# Changing a nanobody against an EthD domain protein

How can a binder grip a surface that offers few charged side chains? This site on an EthD domain-containing protein from Sandarakinorhabdus combines helices, a short loop and a strand, and consists largely of small or nonpolar residues. A partner must cover greasy patches while satisfying the polar backbone groups it buries.

The target sequence is: MAMAKLVVTYPADPGATFDRDYYVKVHLPLCQQHFGPAGMTGGEALFPLADDSPFLCLGILSFTDPAAIGAAMAVPGVGEVFADIANFTSVQPTATAMA

The starting binder, a 119-residue nanobody, is: QVQLAETGGGLVQPGGARTLSCAASESILGAKVFGWYRQAPGKPRELVAEIAEEGSEYYGDSLKGRFTISRDNAANTVNLQMNNLAPEDTALYYCNAVDLIGFRFKAYWGQGTQVTVSS

Predicted complex (target, then binder):
Amino acid sequence: MAMAKLVVTYPADPGATFDRDYYVKVHLPLCQQHFGPAGMTGGEALFPLADDSPFLCLGILSFTDPAAIGAAMAVPGVGEVFADIANFTSVQPTATAMA
Amino acid sequence: QVQLAETGGGLVQPGGARTLSCAASESILGAKVFGWYRQAPGKPRELVAEIAEEGSEYYGDSLKGRFTISRDNAANTVNLQMNNLAPEDTALYYCNAVDLIGFRFKAYWGQGTQVTVSS
């Protein structure tokens, strides 16, 4: 089975904020801690080069296979990852499974 | 569009109890996870309790033994029973649901209900 990605999109809503350093140094490691047992193999952040981008960030979470993504979103304590979002951004992300 | 509405907040004396209720505007009982969260002034938002689609429960470390999450499928609500409340429990309490639709995860948050425990 091919590896899979969970692509987390943070839209550039008017007045929106995004703490890049926190995301990379705190949030992504938190994701790895919670999702690693379900098959997450790594995470990375992509930030726009232009100031007028439609996105504040694209978070790319890599998994061993597509089923691992569903398992990750059901791990006990996943709410700790969801709660942390308010600590780095004012926007609601959308997470899309892709392969 | 799904909306979540929290009720049950208010002023409580120390040692008291309260039940918070989160009602959904549409049936999302198949959502992957429901959770109760809280945020006190000047503090980060924290997970209080969560209940998975299959019924398993998880509680934040500082809240063990005093709080109980439950799902009422007939009422389309997720409830938080809080016992032995202390001033440290004063916070805005939020309900959250995370759903999976067509390989896309979408989170829904309520507006929150204030619980204030007198000092």

Numbering runs sequentially along each chain, without an antibody scheme. All structures and binding effects here are computed predictions, not measurements, and may be mistaken. Each mutant is made from the best design so far and compared with it.

1. Q: Binder Asn96, in CDR3, only grazes the target's Phe82. What does N96D do? A: The change is predicted to be deleterious and is dropped. Asp96 grazes the same ring, so the contacts do not explain the loss, though a charge beside a nonpolar surface may be costly.

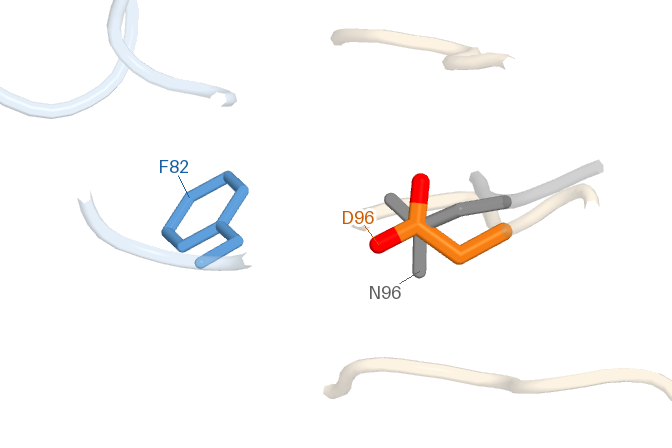
N96D beside target Phe82, with the old side chain gray, the new one orange and target residues blue, as in all close-ups. Dashes in these pictures mark polar contacts in a single prediction; the description keeps to bonds found in a majority of the models.

2. Q: Binder Ala52, in CDR2, has no lasting contact with the target. How does A52K fare? A: The predicted effect is positive, and this becomes the best design so far. Lys52 lies against target Ala74 and hydrogen-bonds to the backbone of Ala74 and Val75. Its long, positively charged side chain probably reaches carbonyls at the helix end that alanine cannot. Framework Arg45 and Leu47 also gain contact with target Ala86 and Gly77, respectively.

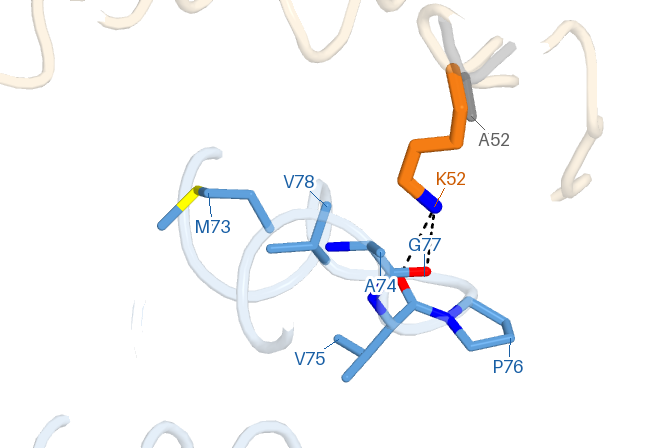
A52K beside the target stretch from Met73 to Val78.

3. Q: In CDR2, binder Glu50 hydrogen-bonds to the target backbone at Gly77, Val78 and Gly79. In CDR3, Phe103 pairs backbone to backbone with target Ala97. What follows from E50Q+F103Y? A: The pair is predicted to be strongly deleterious and is discarded. Tyr103 keeps the pairing and rests on Ala97, while Gln50 bonds to the backbone of Pro76 and Gly79, giving up Gly77 and Val78. A neutral amide may suit backbone NH groups less well than a carboxylate, although the changes are not separated here.

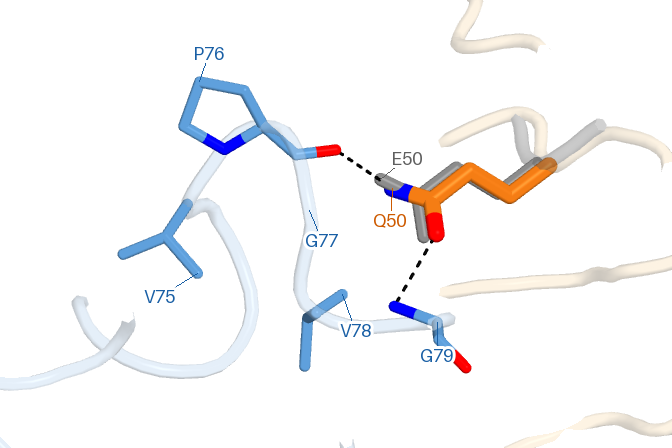
E50Q with target residues Val75 to Gly79.

4. Q: Binder Val33, in CDR1, touches target Val78, and Phe103 pairs with target Ala97. What is expected of V33K+F103W? A: The predicted effect is strongly negative, so neither is kept. Lys33 meets target Val78 and Phe82, and Trp103 keeps the pairing while leaning on Pro66 and Ala97. Burying a charge among nonpolar residues could outweigh the extra contact, but the larger ring may also contribute.

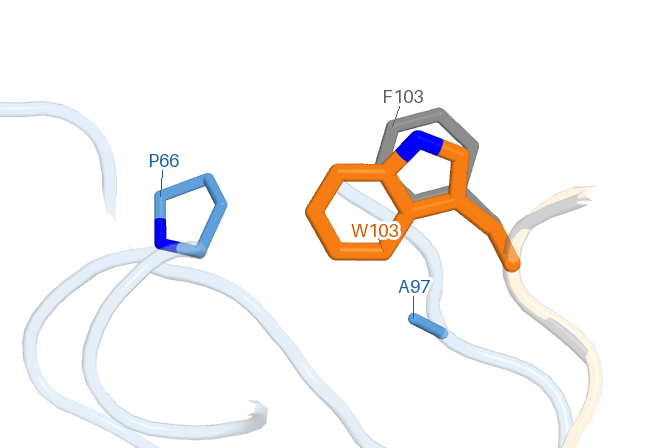
F103W with target Pro66 and Ala97.

5. Q: Binder Tyr58, in CDR2, covers target Pro76 and Gly77 and hydrogen-bonds to Glu80, while Glu50 holds the neighboring target backbone. What about E50N+Y58P? A: This mutant is predicted to be highly deleterious and is set aside. It has no reliable modelled placement. Asparagine is shorter than glutamate and uncharged, and proline lacks the aromatic ring and may distort the binder's strand, so either could be responsible.

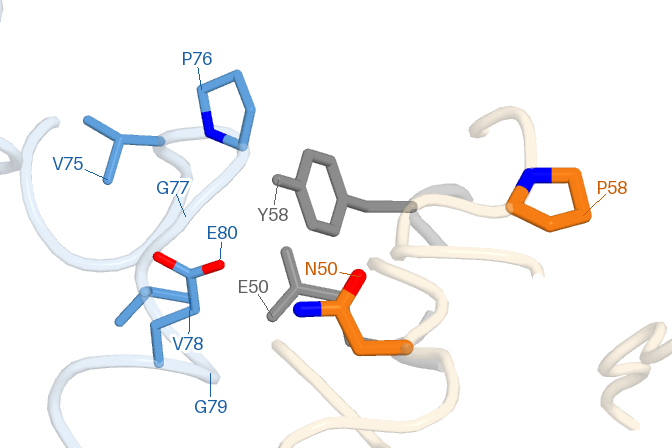
E50N+Y58P with target residues Val75 to Glu80.

6. Q: Binder Val98, in CDR3, sits against target Phe82, and Glu50 bonds to the target's Gly77–Gly79 backbone. How does E50I+V98M compare? A: A large negative effect is predicted, and the mutant is dropped. Its position on the target is uncertain. Isoleucine's side chain cannot accept hydrogen bonds, a plausible cause, while the part played by Met98 is unknown.

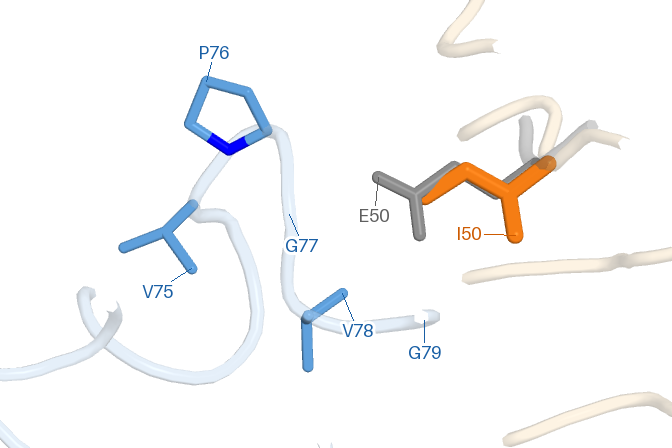
E50I with target residues Val75 to Gly79.

7. Q: Binder Arg104, in CDR3, lies on target Thr94, and Tyr58 engages target Pro76, Gly77 and Glu80. What comes of Y58L+R104I? A: Together they are predicted to be strongly deleterious and are not retained. The binder shifts, leaving Leu58 on Pro76 alone and Ile104 just brushing the target strand from Thr94 to Thr96. Framework Arg45 and Leu47 lose contacts too, despite gains at binder Tyr37 and Ala107. Losing tyrosine's broad ring and hydroxyl may loosen the hold on the loop.

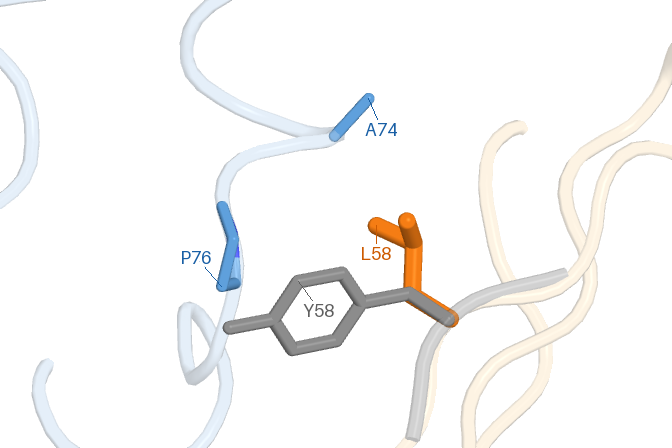
Y58L near target Ala74 and Pro76, with the old binder laid onto the new pose.

8. Q: Binder Tyr58 bonds to target Glu80, and Arg104 touches target Thr94. What happens when they trade identities in Y58R+R104Y? A: The predicted effect is sharply negative, and the swap is abandoned. No dependable binding arrangement emerges. Arginine could in principle pair with Glu80, but it may replace the ring over Pro76 poorly, and Tyr104 may share the blame.

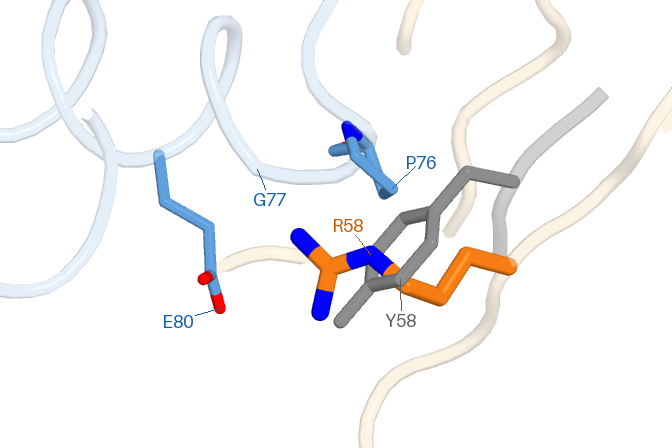
Y58R with target Pro76, Gly77 and Glu80.

9. Q: Binder Ala107, in CDR3, makes only glancing contact with target Gln92. What does A107L bring? A: It is predicted to be neutral, and the best design so far stands. Leu107 reaches target Phe82, a chemically suitable partner, but that contact gives no clear advantage in this setting.

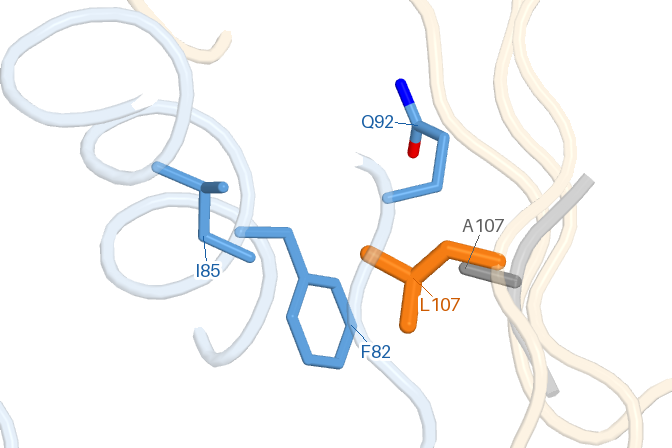
A107L with target Phe82, Ile85 and Gln92.

10. Q: Binder Glu50 bonds to the target's Gly77–Gly79 backbone, and Arg104 rests on target Thr94. How does E50V+R104K turn out? A: The combination is predicted to be very deleterious and is rejected. Lys104 still meets Thr94, but Val50 scarcely reaches Gly79 and loses the hydrogen bonds. Binder Val33 leaves target Val78, Leu47 leaves Gly77, and Tyr58 loses its bond to Glu80. The damage clusters around position 50, making it the likelier cause.

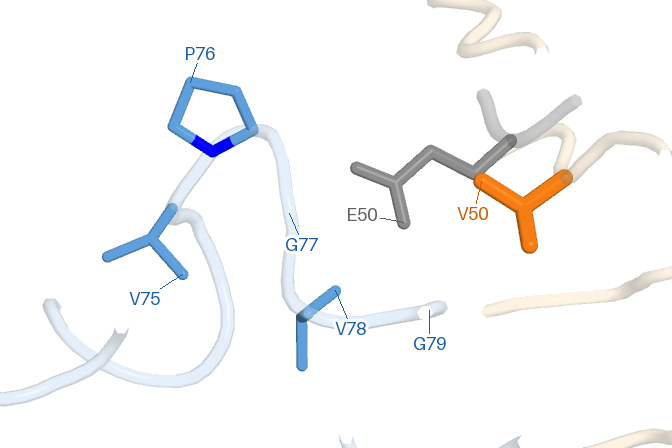
E50V with target residues Val75 to Gly79.

11. Q: Binder Lys52 bonds to the backbone of target Ala74 and Val75, and Tyr58 covers the adjoining loop and bonds to target Glu80. What is the effect of K52T+Y58W? A: It is predicted to be strongly negative, so both original residues stay. Thr52 just skims Ala74, and Trp58 lies over Pro76, Gly77 and Glu80 without a hydrogen bond. Binder Arg45 also leaves target Ala86. Nonpolar contact seemingly cannot replace the lost polar interactions.

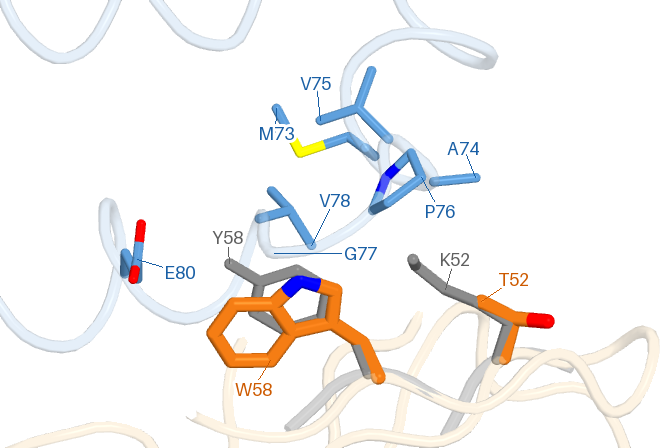
K52T+Y58W with target residues Met73 to Val78 and Glu80.

12. Q: Binder Phe105, in CDR3, nestles among target Leu6, Ile69, Met73 and Ala95, and pairs with the Ala95 backbone. What does F105A do? A: This single change is predicted to be severely deleterious and is dropped. The binder can no longer be placed with confidence. Alanine could still make the backbone bond, so the likely problem is an unfilled hydrophobic pocket.

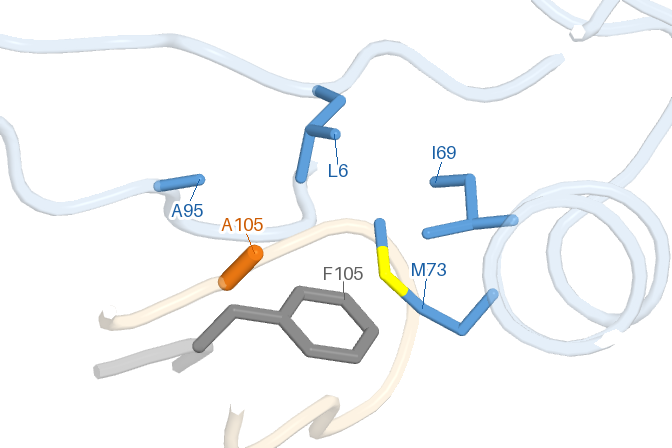
F105A with target Leu6, Ile69, Met73 and Ala95, the mutant laid onto the earlier design's pose.

13. Q: Binder Glu50 bonds to the target's Gly77–Gly79 backbone, and Phe103 pairs with target Ala97. Where does E50Y+F103S lead? A: The predicted effect is heavily negative, and neither change survives. The modelled complex is unreliable. Tyrosine may be too bulky for the carboxylate's place, and serine offers little surface to the target strand, but their effects cannot be told apart.

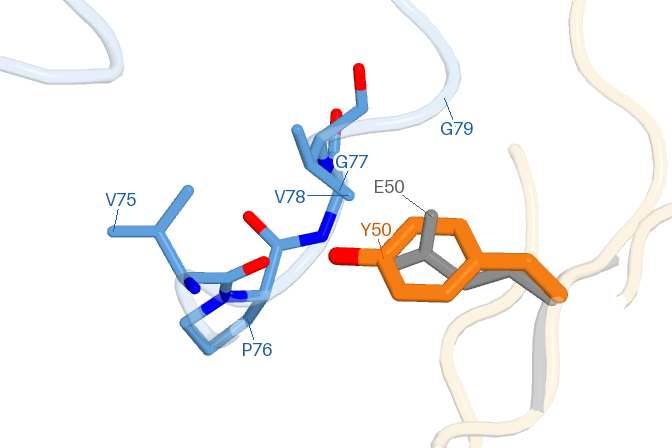
E50Y with target residues Val75 to Gly79, the mutant laid onto the earlier design's pose.

14. Q: Binder Phe105 occupies the pocket of target Leu6, Ile69, Met73 and Ala95. How does F105N fare? A: It is predicted to be deleterious and is not kept. The binder moves, and Asn105 instead touches target Phe82 and makes a backbone hydrogen bond to Gln92. The Ala95 pairing disappears, and framework contacts rearrange. A polar amide is probably a poor occupant of this greasy pocket.

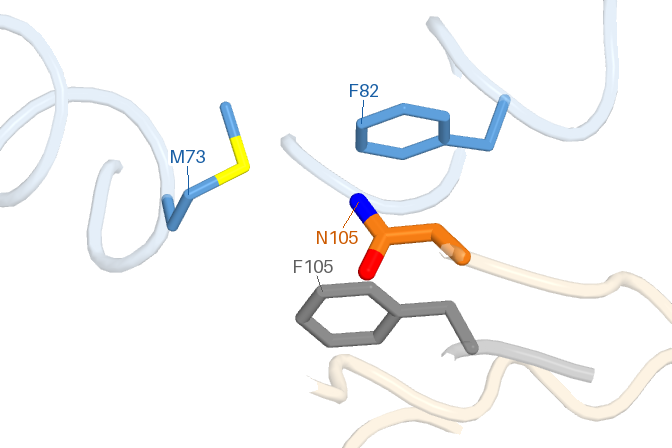
F105N near target Met73 and Phe82, with the old binder laid onto the new pose.

15. Q: Binder Phe103 and Phe105 pair with the target backbone at Ala97 and Ala95, and Phe105 also fills the pocket. What results from F103Y+F105L? A: The pair is predicted to be beneficial and joins Lys52 in the best design so far. Both pairings persist. Tyr103 now rests on target Pro66 and Ala97, while Leu105 touches Leu6, Met73 and Ala95 but not Ile69. Leucine apparently supplies enough nonpolar bulk, though neither change can be credited alone. The result also points to Gln50 as the main trouble in mutant 3.

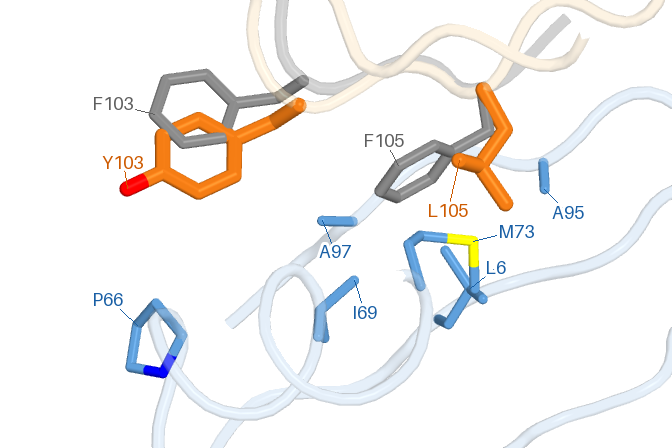
F103Y+F105L with target Leu6, Pro66, Ile69, Met73, Ala95 and Ala97.

16. Q: In CDR3, binder Lys106 has no stable target contact, and Ala107 grazes target Gln92. What about K106T+A107L? A: The predicted effect is positive, and both changes are carried forward. Thr106 stays off the target, while Leu107 lies against Phe82. Binder Trp109 also gains Phe82, and Val33 gains target Met73. Since A107L was neutral in mutant 9, the benefit may come from Thr106 acting indirectly, from the pairing, or from the new neighbors at 103 and 105.

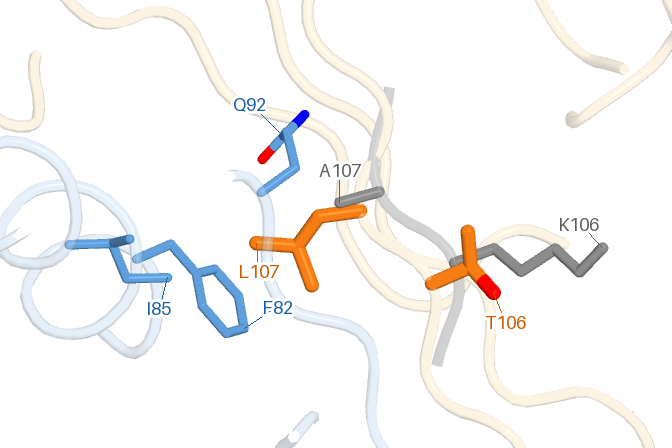
K106T+A107L with target Phe82, Ile85 and Gln92.

17. Q: Binder Glu50 bonds to the target's Gly77–Gly79 backbone, and Tyr103 contacts target Pro66 and Ala97. How does E50R+Y103L compare? A: It is predicted to be strongly deleterious and is discarded. No trustworthy placement is found. Charge reversal at 50 and loss of the ring at 103 are both possible causes.

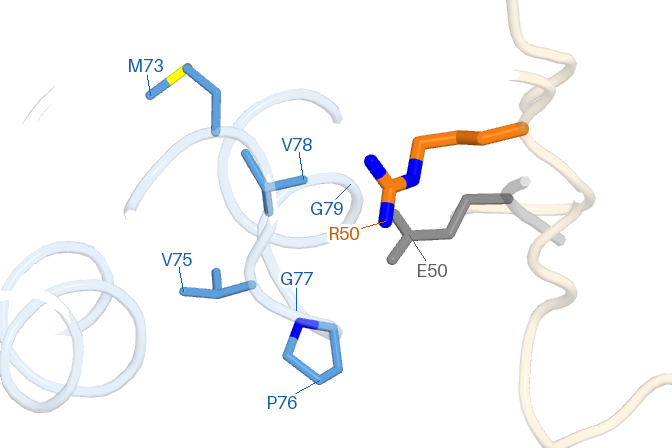
E50R with target Met73 and Val75 to Gly79.

18. Q: With binder Glu50 making those same backbone bonds, what does E50R do alone? A: Again the predicted effect is strongly negative, and glutamate stays. The binder's position is uncertain even with Tyr103 present, so this change suffices for a large loss. Arginine's side chain donates hydrogen bonds where the target's NH groups probably need an acceptor.

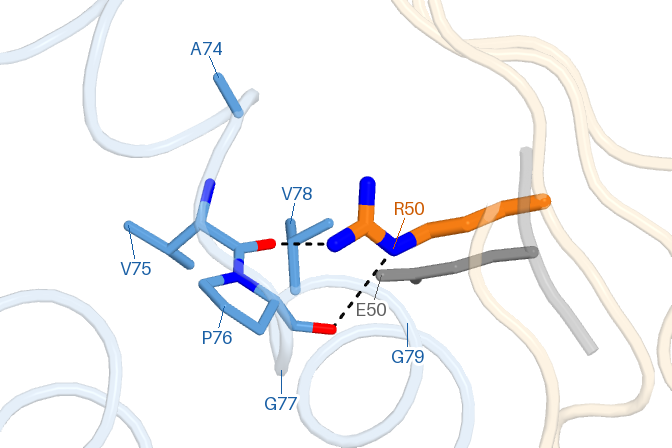
E50R with target residues Ala74 to Gly79.

19. Q: Neither binder Leu29, in CDR1, nor Ile101, in CDR3, contacts the target consistently. What follows from L29A+I101R? A: The mutant is predicted to be neutral and is not adopted. Ala29 and Arg101 also stay clear of the target, which probably explains why such different side chains are tolerated.

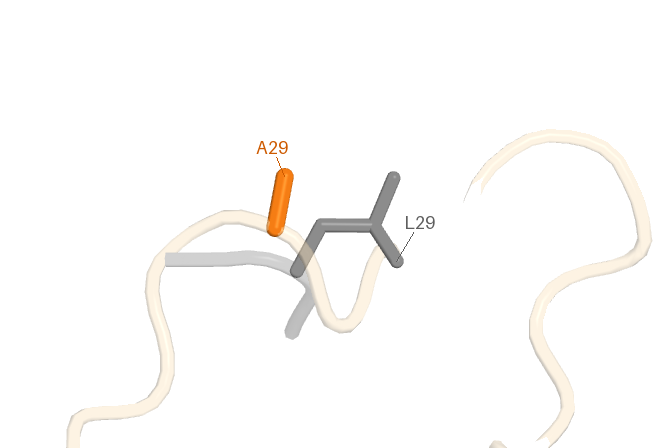
L29A, with no target residue close enough to be drawn.

The best design overall is mutant 16, carrying A52K+F103Y+F105L+K106T+A107L. It is predicted to be much better than the start, with a confidently modelled interface.

Its sequence is: QVQLAETGGGLVQPGGARTLSCAASESILGAKVFGWYRQAPGKPRELVAEIKEEGSEYYGDSLKGRFTISRDNAANTVNLQMNNLAPEDTALYYCNAVDLIGYRLTLYWGQGTQVTVSS

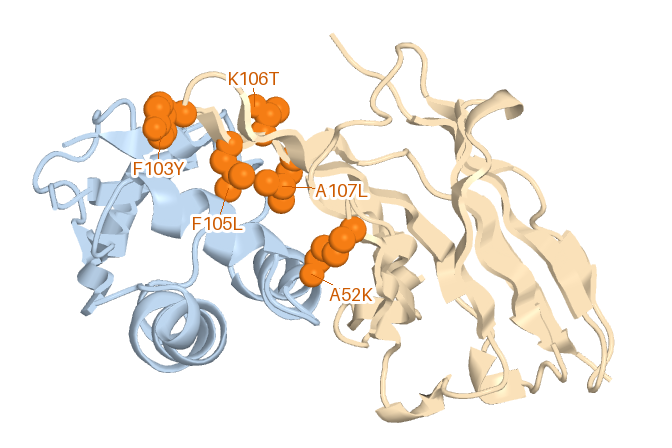
The final complex, with the target pale blue, the binder pale orange and side chains that differ from the start as orange spheres.

At the target's Ala74–Glu80 stretch, the predictions favor polar groups matched to exposed backbone: glutamate at binder position 50 for Gly77–Gly79, and lysine at 52 for Ala74 and Val75. Tyrosine at 58 covers Pro76 and bonds to Glu80. Every mutant replacing Glu50 or Tyr58 fares far worse, although only E50R is tested alone.

Along the target strand, they favor backbone pairing from binder positions 103 and 105, with tyrosine at 103 against Pro66 and Ala97 and a sizeable hydrophobic residue, leucine or phenylalanine, at 105 beside Met73 and Ala95. In the final design, binder Val98, Leu107 and Trp109 surround target Phe82, Val33 meets Met73 and Val78, and framework Tyr37, Arg45 and Leu47 cover the Gly77–Ala86 region.

The predictions argue against losing the carboxylate at binder position 50, a tiny or polar side chain at 105, aspartate at 96 and, less certainly, lysine at 33.